The target here is a DUF4224 domain-containing protein from Pseudomonas, a member of a family whose name marks its function as unknown. The binder is an antibody Fv, a heavy-chain and a light-chain variable domain, and residues are counted straight along each chain rather than by an antibody scheme. Everything below, structures and outcomes alike, is computed; no assay stands behind it.

Target sequence: MSSIEFLEHQEVCDLTGARTKAGQVAVLRQNGIRHTIKRNGWPCVTTMALIASNSQQPKEKATWQSNKVG

Starting design: VH: EVQLVESGGGLVQPGGSLRLSCAASGFTVSSYEMHWVRQAPGKGLEWVGALDTDGSTAYNSNLKSRFTISRDTSKNTVYLQMNSLRAEDTAVYYCARVASSGYDPYILYWGQGTLVTVSS VL: DIQMTQSPSSLSASVGDRVTITCRASESVYNVLSWYQQKPGKAPKLLIYNADSLQSGVPSRFSGSGSGTDFTLTISSLQPEDFATYYCKQYFDDPQTFGQGTKVEIK

Co-folded model of the target and the binder:
């Protein structure tokens, strides 16, 4: 029984808008989407990462103001 | 030492076919993303395509139907099969390898290039 | 496909000049951009990767900046060996694409 489901390659392409390793990783990092990077360089995204993202749907053009000093 | 040596260039008539070879040494071709880049005389660089470690390929949109990238791991060689050649395919063809097998694959190593001339 | 447009197409400069070359992408490529130098009759040589990271062995007078759609290669003090053609390349998405090149000539 598998407890982890992964996005297929094309699904990661659709999620990121990029078909290169570098492009996919750049988008995932910029948007704070949890992922691991396989030995061959391709990012791996679980369905749980998307479920968490969907529960916190960011507004269009939203600007984050973080607590930068503490 | 990483080395890439292209061969197989030459004169070919329009409509013809040609297979270029890229003999690699200092690394295993199946372990790195490999690229072909071409340059017409007096013109800029044009990306032809790439072959990744899992065998997947991507191509320049204008060349996709006529060009195929492959490899033979037992000979440590990458190939560019070019079909239905046209005068505008006249160029120096470079074989290239990315810097690392990681997620950040930018081209670092280049061969010397091989000239393909398509002319009647 | 993502088009990369370099400016200028060519320039003349003297040794010691600061040279600035720009590259504009038709859509965001984030920082997934590299710069290459090519001298006549030779293969290209990598200068900058990830928009602003200097490749090992490349002189520190070369620098890159920018993200998204607008990128700049700067040579802080042009040397005789820097007269060449320079190309940007996006590797954010397939098909990967080069800019058309910028030829830097001696004045």
């Amino acid at each position: 029984m598998s407890s982890i489901e992964f996005l297929e390659h094309q699904e990661v392409c659709d999620l990121t808008g990029a078909r290169t390793k570098a492009g996919q990783v750049a988008v995932l990092r910029q948007n704070g989407i949890r992922h691991t990077i396989k030995r061959n360089g391709w990012p791996c995204v679980t369905t749980m990462a998307l479920i968490a993202s969907n529960s916190q749907q960011p507004k269009e053009k939203a600007t984050w103001q973080s607590n930068k000093v503490g | 030492e990483v080395q890439l040596v292209e061969s197989g260039g030459g004169l070919v008539q329009p409509g013809g076919s040609l297979r270029l070879s890229c003999a690699a040494s200092g690394f295993t071709v199946s372990s790195y993303e490999m690229h072909w880049v071409r340059q017409a005389p007096g013109k800029g660089l044009e990306w032809v395509g790439a072959l990744d470690t899992d065998g997947s390929t991507a191509y320049n949109s204008n060349l996709k139907s006529r060009f195929t990238i492959s490899r033979d791991t037992s000979k440590n060689t990458v190939y560019l099969q070019m079909n239905s050649l046209r005068a505008e395919d006249t160029a120096v063809y470079y074989c290239a390898r990315v810097a690392s097998s990681g997620y950040d694959p930018y081209i670092l190593y280049w061969g010397q290039g091989t000239l393909v001339t398509v002319s009647s | 496909d993502i088009q990369m447009t370099q400016s200028p197409s060519s320039l003349s400069a003297s040794v010691g000049d600061r040279v600035t070359i720009t590259c504009r992408a038709s859509e965001s490529v984030y920082n997934v951009l590299s710069w290459y130098q090519q001298k006549p009759g030779k293969a290209p040589k990598l200068l900058i990767y990830n928009a602003d990271s200097l490749q090992s062995g490349v002189p520190s007078r070369f620098s890159g900046s920018g993200s998204g759609t607008d990128f700049t290669l700067t040579i802080s003090s042009l040397q005789p060996e820097d007269f060449a053609t320079y190309y940007c390349k996006q590797y954010f998405d397939d098909p990967q694409t080069f800019g058309q090149g910028t030829k830097v000539e001696i004045k």

The starting design is modelled against a stretch of the target running from about Thr16 to Trp42. This surface mixes small residues (Gly17, Ala18, Ala22, Gly23) with positive ones (Arg19, Lys21, Arg29). On the heavy-chain side, Asp52 in CDR-H2 forms a salt bridge with target Lys21 and a hydrogen bond to target Trp42, while CDR-H3 supplies Tyr103 and Pro105. On the light-chain side, Tyr30 and Val32 in CDR-L1 lie against the target helix, and CDR-L3 runs along target residues Ala18 to Gly23. Each variant below is compared with the best design so far, called the parent.

I'm planning to introduce heavy-chain Asp52→Ser + heavy-chain Tyr103→Arg + light-chain Phe92→Tyr. What happens to binding? In the parent, Asp52 holds target Lys21 and Trp42. Tyr103 shares a backbone-to-backbone hydrogen bond with target Ala22, hydrogen-bonds to Arg29, and lies against Val25, Arg29, Ile37 and Gly41. Phe92 covers target Ala18, Gly23 and Val27, and its backbone bonds to Thr20.

Result: Binding is predicted to decrease, by a large margin, and the parent stays. The model gives no trustworthy placement for the three new residues. Losing the negative charge facing Lys21 and placing a positive one near Arg29 probably both hurt, but the replacements come together, so none can be singled out.

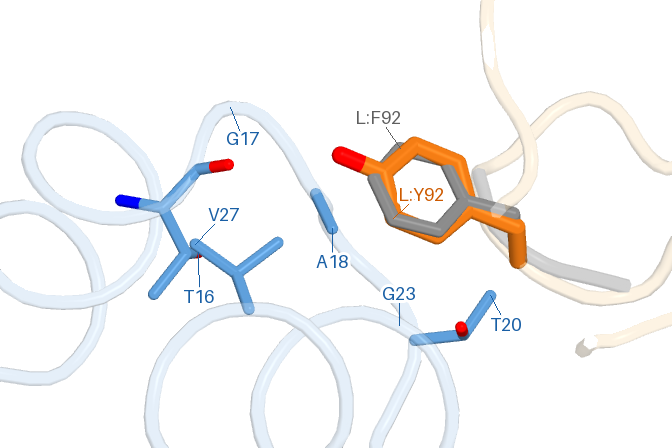
Light-chain Phe92→Tyr, with the variant laid onto the earlier design's pose, near target Thr16, Gly17, Ala18, Thr20, Gly23 and Val27; the old side chain is gray, the new one orange and the target's residues blue. Only one of the repeated predictions is pictured each time, with dashes for its possible hydrogen bonds; the text counts only contacts that most of the models share.

Kindly let me know what you would expect light-chain Asp93→Glu to do to the strength of binding, if anything. Asp93, in CDR-L3, uses its side chain twice on target Arg19: a hydrogen bond to the backbone and a salt bridge.

Result: It probably weakens it, by the model's reckoning, and the parent stays. Glu93 only grazes target Thr20, and both links to Arg19 are gone. Elsewhere, heavy-chain Asp52 loses its bond to Trp42 and light-chain Asp94 loses its backbone bond to Arg19. The charge is unchanged, so the extra length of Glu is the likely problem.

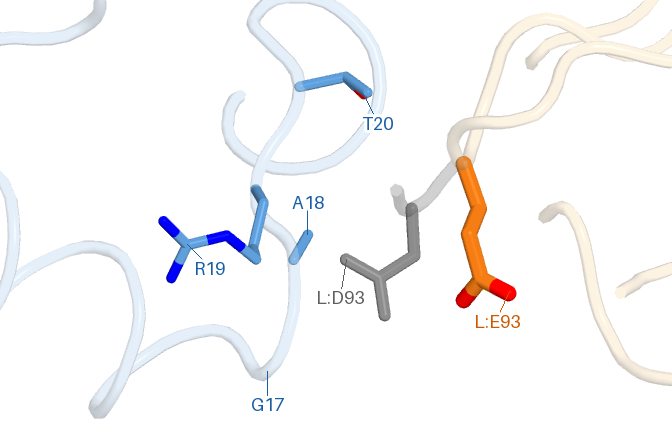
Light-chain Asp93→Glu near target Gly17, Ala18, Arg19 and Thr20.

True or false: light-chain Phe92→Trp makes the binder a weaker binder of the target. Phe92 is the CDR-L3 aromatic resting on target Ala18, Gly23 and Val27, with its backbone bonded to Thr20.

Result: True, it is predicted to become much weaker, and the parent stays. No reliable position emerges for Trp92. The larger ring system is probably too big for the space that Phe fills.

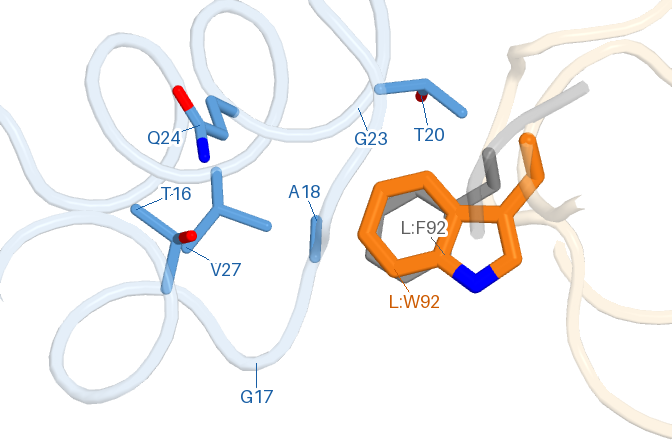
Light-chain Phe92→Trp near target Thr16, Gly17, Ala18, Thr20, Gly23, Gln24 and Val27.

Could you please describe how the heavy-chain Ser101→Glu + light-chain Tyr91→Phe + light-chain Asp93→Asn variant fares against the target compared with the parent? Ser101, in CDR-H3, makes only glancing contact with target Lys21, Arg39, Asn40 and Gly41. Tyr91 lies against target Ala22 and bonds to Thr20 through its backbone. Asp93 holds Arg19 as before.

Result: It is predicted to fare better, and it becomes the new parent. Glu101 just brushes target Arg39, Phe91 repeats the contacts of Tyr91, and Asn93 keeps the bond to the Arg19 backbone, gives up the salt bridge and settles against Ala18. Meanwhile heavy-chain Tyr103 loses its bonds to Ala22 and Arg29 and its contact with Val25. The listed contacts do not explain the gain, and the three replacements cannot be separated here.

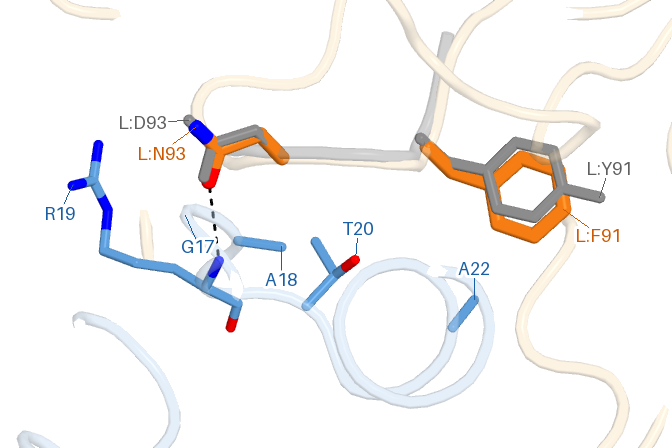
Light-chain Asp93→Asn and Tyr91→Phe near target Gly17, Ala18, Arg19, Thr20 and Ala22.

Does heavy-chain Pro105→Trp + light-chain Asn93→Asp undermine what the parent already does well against the target? Pro105, in CDR-H3, touches target Lys21 and Ala22. Asn93 touches Ala18 and bonds to the Arg19 backbone.

Result: No, the prediction is that it builds on it, and this variant becomes the parent. Trp105 still covers Lys21 and Ala22 and now reaches Val25 and Gly41. Asp93 keeps the backbone bond and restores the salt bridge with Arg19. Wider nonpolar cover and a regained charge pair may both help, though the pairing of replacements hides which matters.

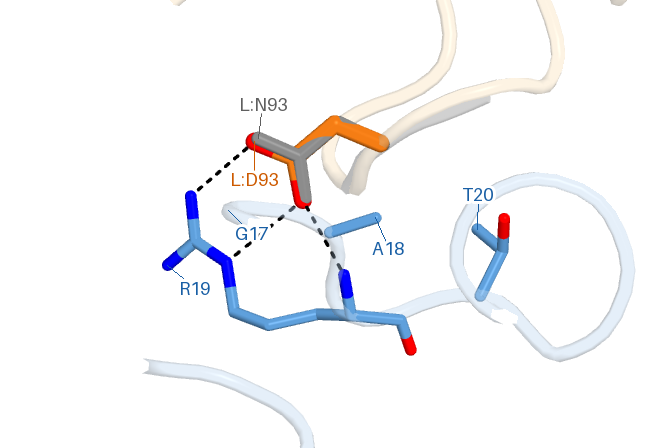
Light-chain Asn93→Asp near target Gly17, Ala18, Arg19 and Thr20.

I'm planning to introduce heavy-chain Tyr103→Gln + light-chain Phe92→Val. What happens to binding? In this parent, Tyr103 lies against target Ile37 alone. Phe92 still covers Ala18, Gly23 and Val27, with its backbone bonded to Thr20.

Result: Binding is predicted to decrease, and the parent stays. Gln103 keeps Ile37 and adds a hydrogen bond to target Arg29. Val92 keeps the backbone bond but touches only Gly23. The smaller side chain at 92 likely covers too little, though the shared change at 103 leaves some doubt.

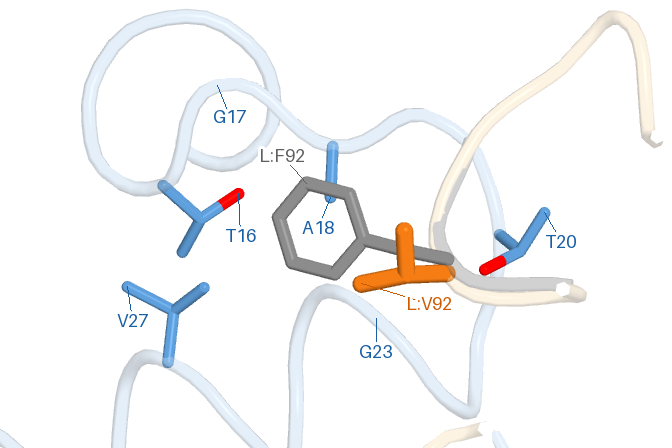
Light-chain Phe92→Val near target Thr16, Gly17, Ala18, Thr20, Gly23 and Val27.

Kindly let me know what you would expect light-chain Phe92→Leu to do to the strength of binding, if anything. The old residue is the same Phe92, against target Ala18, Gly23 and Val27.

Result: It probably weakens it, according to the model, so the parent stays. Leu92 keeps Ala18, Gly23 and the backbone bond to Thr20, but no longer reaches Val27. Leu is nonpolar too, so greasiness alone does not seem to be enough; the size of the aromatic ring likely counts.

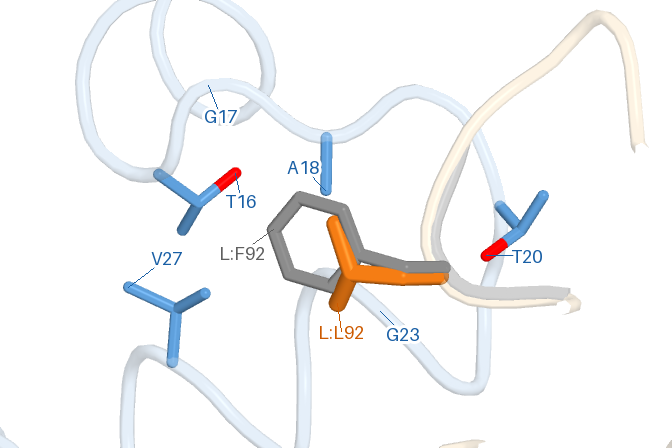
Light-chain Phe92→Leu near target Thr16, Gly17, Ala18, Thr20, Gly23 and Val27.

True or false: light-chain Phe91→Tyr makes the binder a weaker binder of the target. Phe91 rests on target Ala22 and bonds to Thr20 through its backbone.

Result: False; its predicted binding barely shifts, and the parent stays. Tyr91 makes the same contacts. The added hydroxyl appears to find no partner of its own, so either aromatic seems to serve.

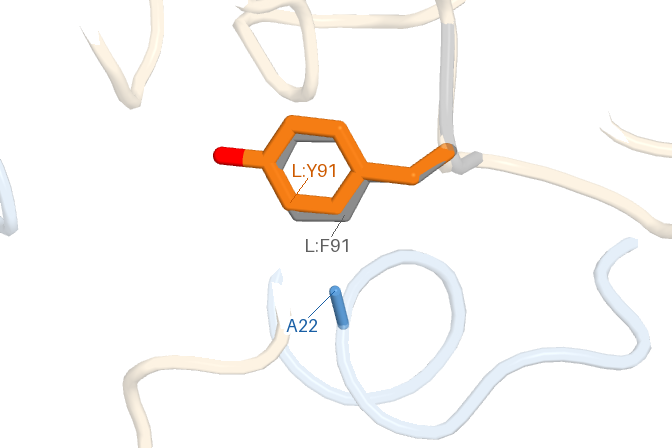
Light-chain Phe91→Tyr near target Ala22, with the old binder laid onto the new pose.

Could you please describe how the heavy-chain Asp52→Phe + light-chain Asp94→Gln variant fares against the target compared with the parent? Asp52 makes the salt bridge with target Lys21 and the bond to Trp42. Asp94, in CDR-L3, bonds to Arg19 through its backbone.

Result: It is predicted to fare far worse, and the parent stays. Phe52 finds no lasting contact with the target, while Gln94 keeps the backbone bond and gains contact with Arg19 and Thr20. The loss of charge opposite Lys21 is the likelier culprit, although the two replacements arrive together.

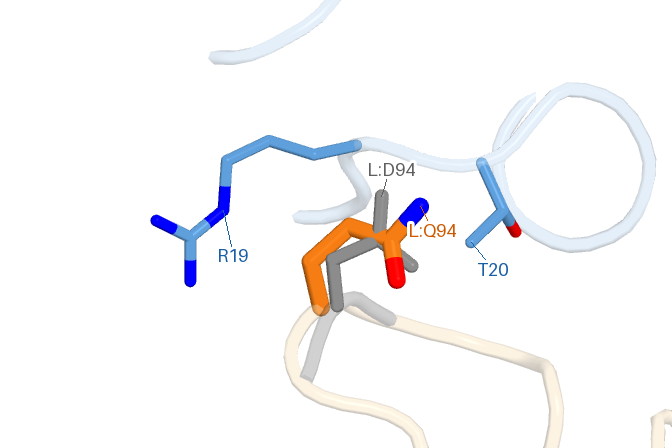
Light-chain Asp94→Gln near target Arg19 and Thr20.

Does light-chain Val32→Ser + Phe91→Arg + Asp93→Gly undermine what the parent already does well against the target? Val32, in CDR-L1, and Phe91 both rest on target Ala22, with Phe91's backbone bonded to Thr20. Asp93 holds Arg19 by its backbone and its charge.

Result: Yes, it is predicted to undermine it badly, and the parent stays. None of the three new residues can be placed with confidence. Together they remove nonpolar cover from Ala22 and a negative charge from Arg19, which plausibly explains the drop without assigning shares.

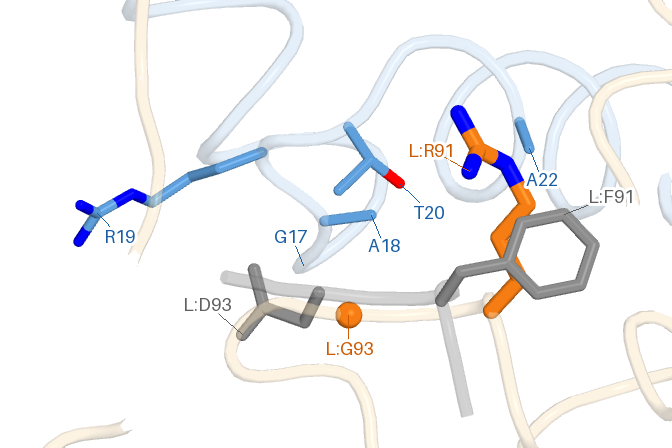
Light-chain Phe91→Arg and Asp93→Gly near target Gly17, Ala18, Arg19, Thr20 and Ala22.

I'm planning to introduce light-chain Asp93→Glu, this time in the current parent. What happens to binding? Asp93 again has its hydrogen bond to the target Arg19 backbone and its salt bridge with that residue.

Result: Binding is predicted to decrease, by a large margin, and the parent stays. Glu93 merely skims Thr20, and the backbone bonds from light-chain Phe91 to Thr20 and from Asp94 to Arg19 disappear too. As before, the longer acid is probably a poor fit.

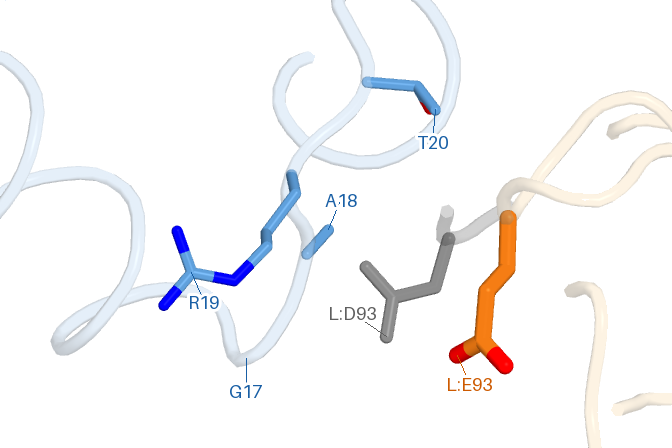
Light-chain Asp93→Glu, in the later parent, near target Gly17, Ala18, Arg19 and Thr20.

Kindly let me know what you would expect heavy-chain Tyr103→Leu to do to the strength of binding, if anything. In this parent, Tyr103 touches only target Ile37.

Result: Probably nothing, the model suggests, and the parent stays. Leu103 also lies against Ile37. Where that nonpolar contact is all the residue offers, another nonpolar side chain can plausibly stand in.

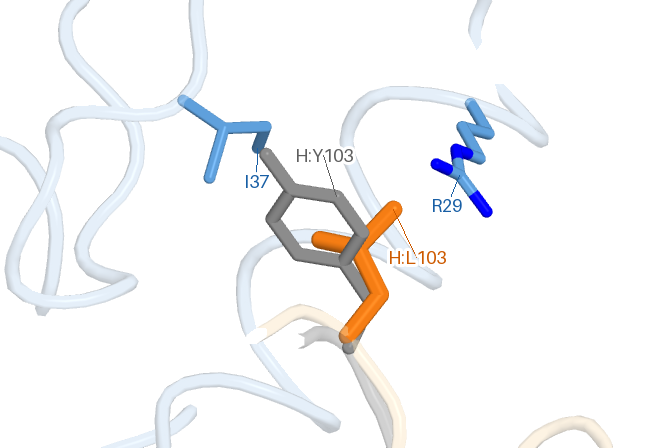
Heavy-chain Tyr103→Leu near target Arg29 and Ile37.

True or false: heavy-chain Thr53→Gly + light-chain Tyr30→Gln makes the binder a weaker binder of the target. Thr53, in CDR-H2, has no lasting contact with the target. Tyr30, in CDR-L1, lies against target Ala26, Val27 and Gln30.

Result: True, it is predicted to become weaker, and the parent stays. Gly53 still touches nothing, Gln30 keeps all three neighbors and adds a hydrogen bond to target Gln30, and heavy-chain Asp54 gains one to Trp42. The contacts do not account for this loss.

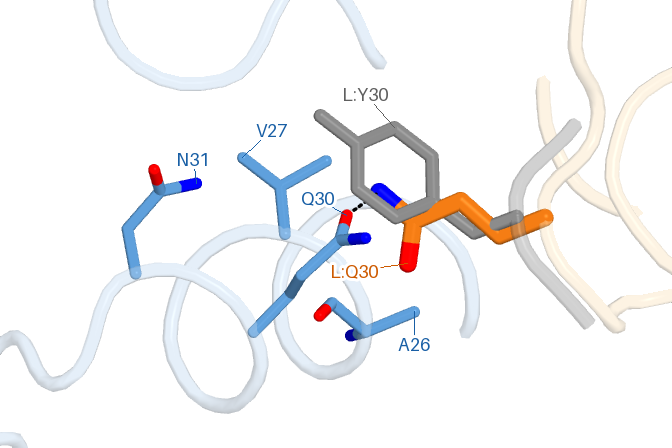
Light-chain Tyr30→Gln near target Ala26, Val27, Gln30 and Asn31.

Could you please describe how the light-chain Phe92→Trp + Asp94→Gln variant fares against the target compared with the parent? Phe92 covers target Ala18, Gly23 and Val27, its backbone bonded to Thr20; Asp94 bonds to Arg19 through its backbone.

Result: It is predicted to fare far worse, and the parent stays. Neither new residue gets a dependable position. Excess bulk at 92 is a likely cause, since Trp there also fails alone in the earlier background.

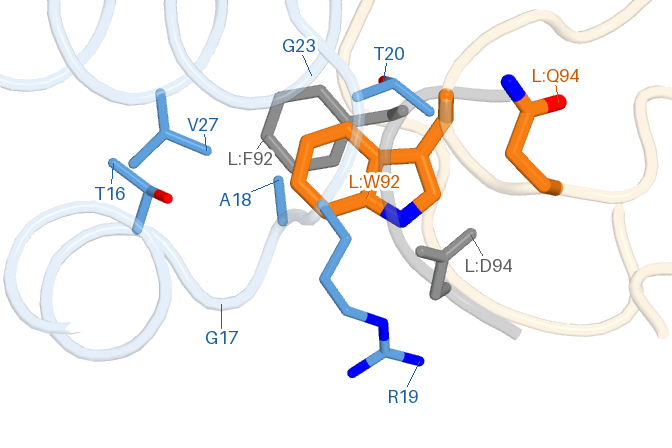
Light-chain Phe92→Trp and Asp94→Gln near target Thr16, Gly17, Ala18, Arg19, Thr20, Gly23 and Val27.

Does heavy-chain Trp105→Thr undermine what the parent already does well against the target? Trp105 spreads over target Lys21, Ala22, Val25 and Gly41.

Result: No, the prediction is that it builds on it, and this variant becomes the parent. Thr105 itself has only slight contact with Lys21 and Ala22, but heavy-chain Tyr103 now lies against Lys21 and Val25 and bonds to Arg29. The smaller side chain probably leaves room for Tyr103 to do more.

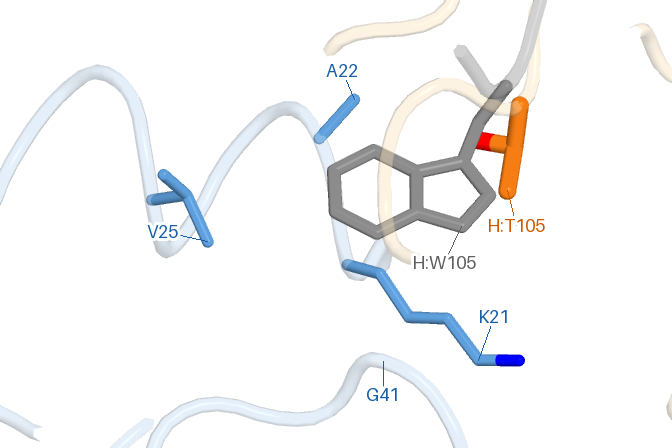
Heavy-chain Trp105→Thr near target Lys21, Ala22, Val25 and Gly41.

I'm planning to introduce heavy-chain Thr105→Arg + light-chain Tyr30→Phe + light-chain Phe92→Val. What happens to binding? Thr105 lightly touches target Lys21 and Ala22. Tyr30 lies against Ala26, Val27 and Gln30. Phe92 covers Gly17, Ala18, Gly23 and Val27, with its backbone bonded to Thr20.

Result: Binding is predicted to decrease, by a large margin, and the parent stays. The model cannot settle any of the three new residues. Arg105 would bring positive charge near Lys21, and Val92 offers less cover than Phe, but the blame cannot be divided.

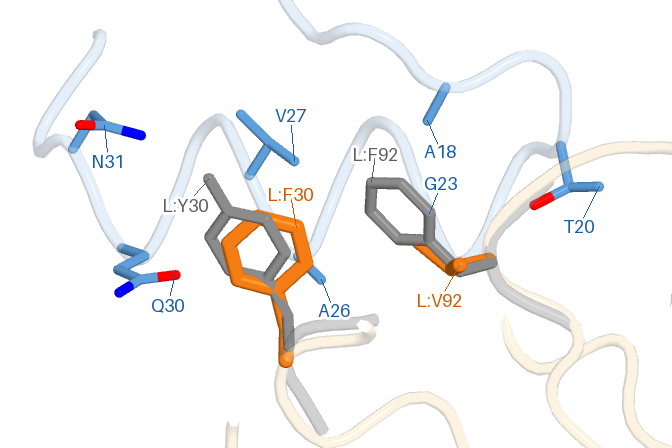
Light-chain Phe92→Val and Tyr30→Phe near target Ala18, Thr20, Gly23, Ala26, Val27, Gln30 and Asn31.

The overall best is therefore the parent that enters this last comparison. It differs from the starting design by heavy-chain Ser101→Glu + heavy-chain Pro105→Thr + light-chain Tyr91→Phe, and it is predicted to bind far better than that design, with a confidently modelled interface.

Final design: VH: EVQLVESGGGLVQPGGSLRLSCAASGFTVSSYEMHWVRQAPGKGLEWVGALDTDGSTAYNSNLKSRFTISRDTSKNTVYLQMNSLRAEDTAVYYCARVASEGYDTYILYWGQGTLVTVSS VL: DIQMTQSPSSLSASVGDRVTITCRASESVYNVLSWYQQKPGKAPKLLIYNADSLQSGVPSRFSGSGSGTDFTLTISSLQPEDFATYYCKQFFDDPQTFGQGTKVEIK

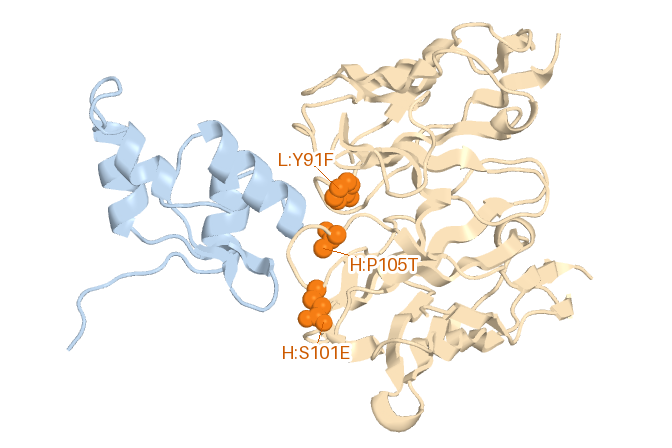
The whole final complex, with the target pale blue, the binder pale orange and the side chains that differ from the start shown as orange spheres.

What does this target want from a binder? The predictions favor a light-chain Phe at 92, against target Gly17, Ala18, Gly23 and Val27: Trp and Leu each do worse alone, and Tyr and Val do worse in company. At light-chain 93 they favor a short side chain that can bond to the Arg19 backbone. Asp does this, Asn appears in one improved combination, and the longer Glu fails in both backgrounds. Light-chain 91 wants an aromatic over Ala22, with Phe and Tyr nearly equal.

On the heavy chain, Asp52 looks worth keeping for its charge opposite Lys21, though both replacements there came with other changes. Position 105 favors a small Thr over a broad Trp, apparently for Tyr103's sake. Tyr103 itself is less certain: Leu matches it when Ile37 is its only contact, but that swap is untested where Tyr103 also reaches Lys21, Val25 and Arg29. Light-chain Tyr30 and Val32 are best left alone, on weaker evidence, because their replacements were never isolated. The benefit of Glu101 is likewise unproven on its own. The predictions advise against extra bulk at light-chain 92, extra length at light-chain 93 and, more tentatively, added positive charge beside Lys21 and Arg29.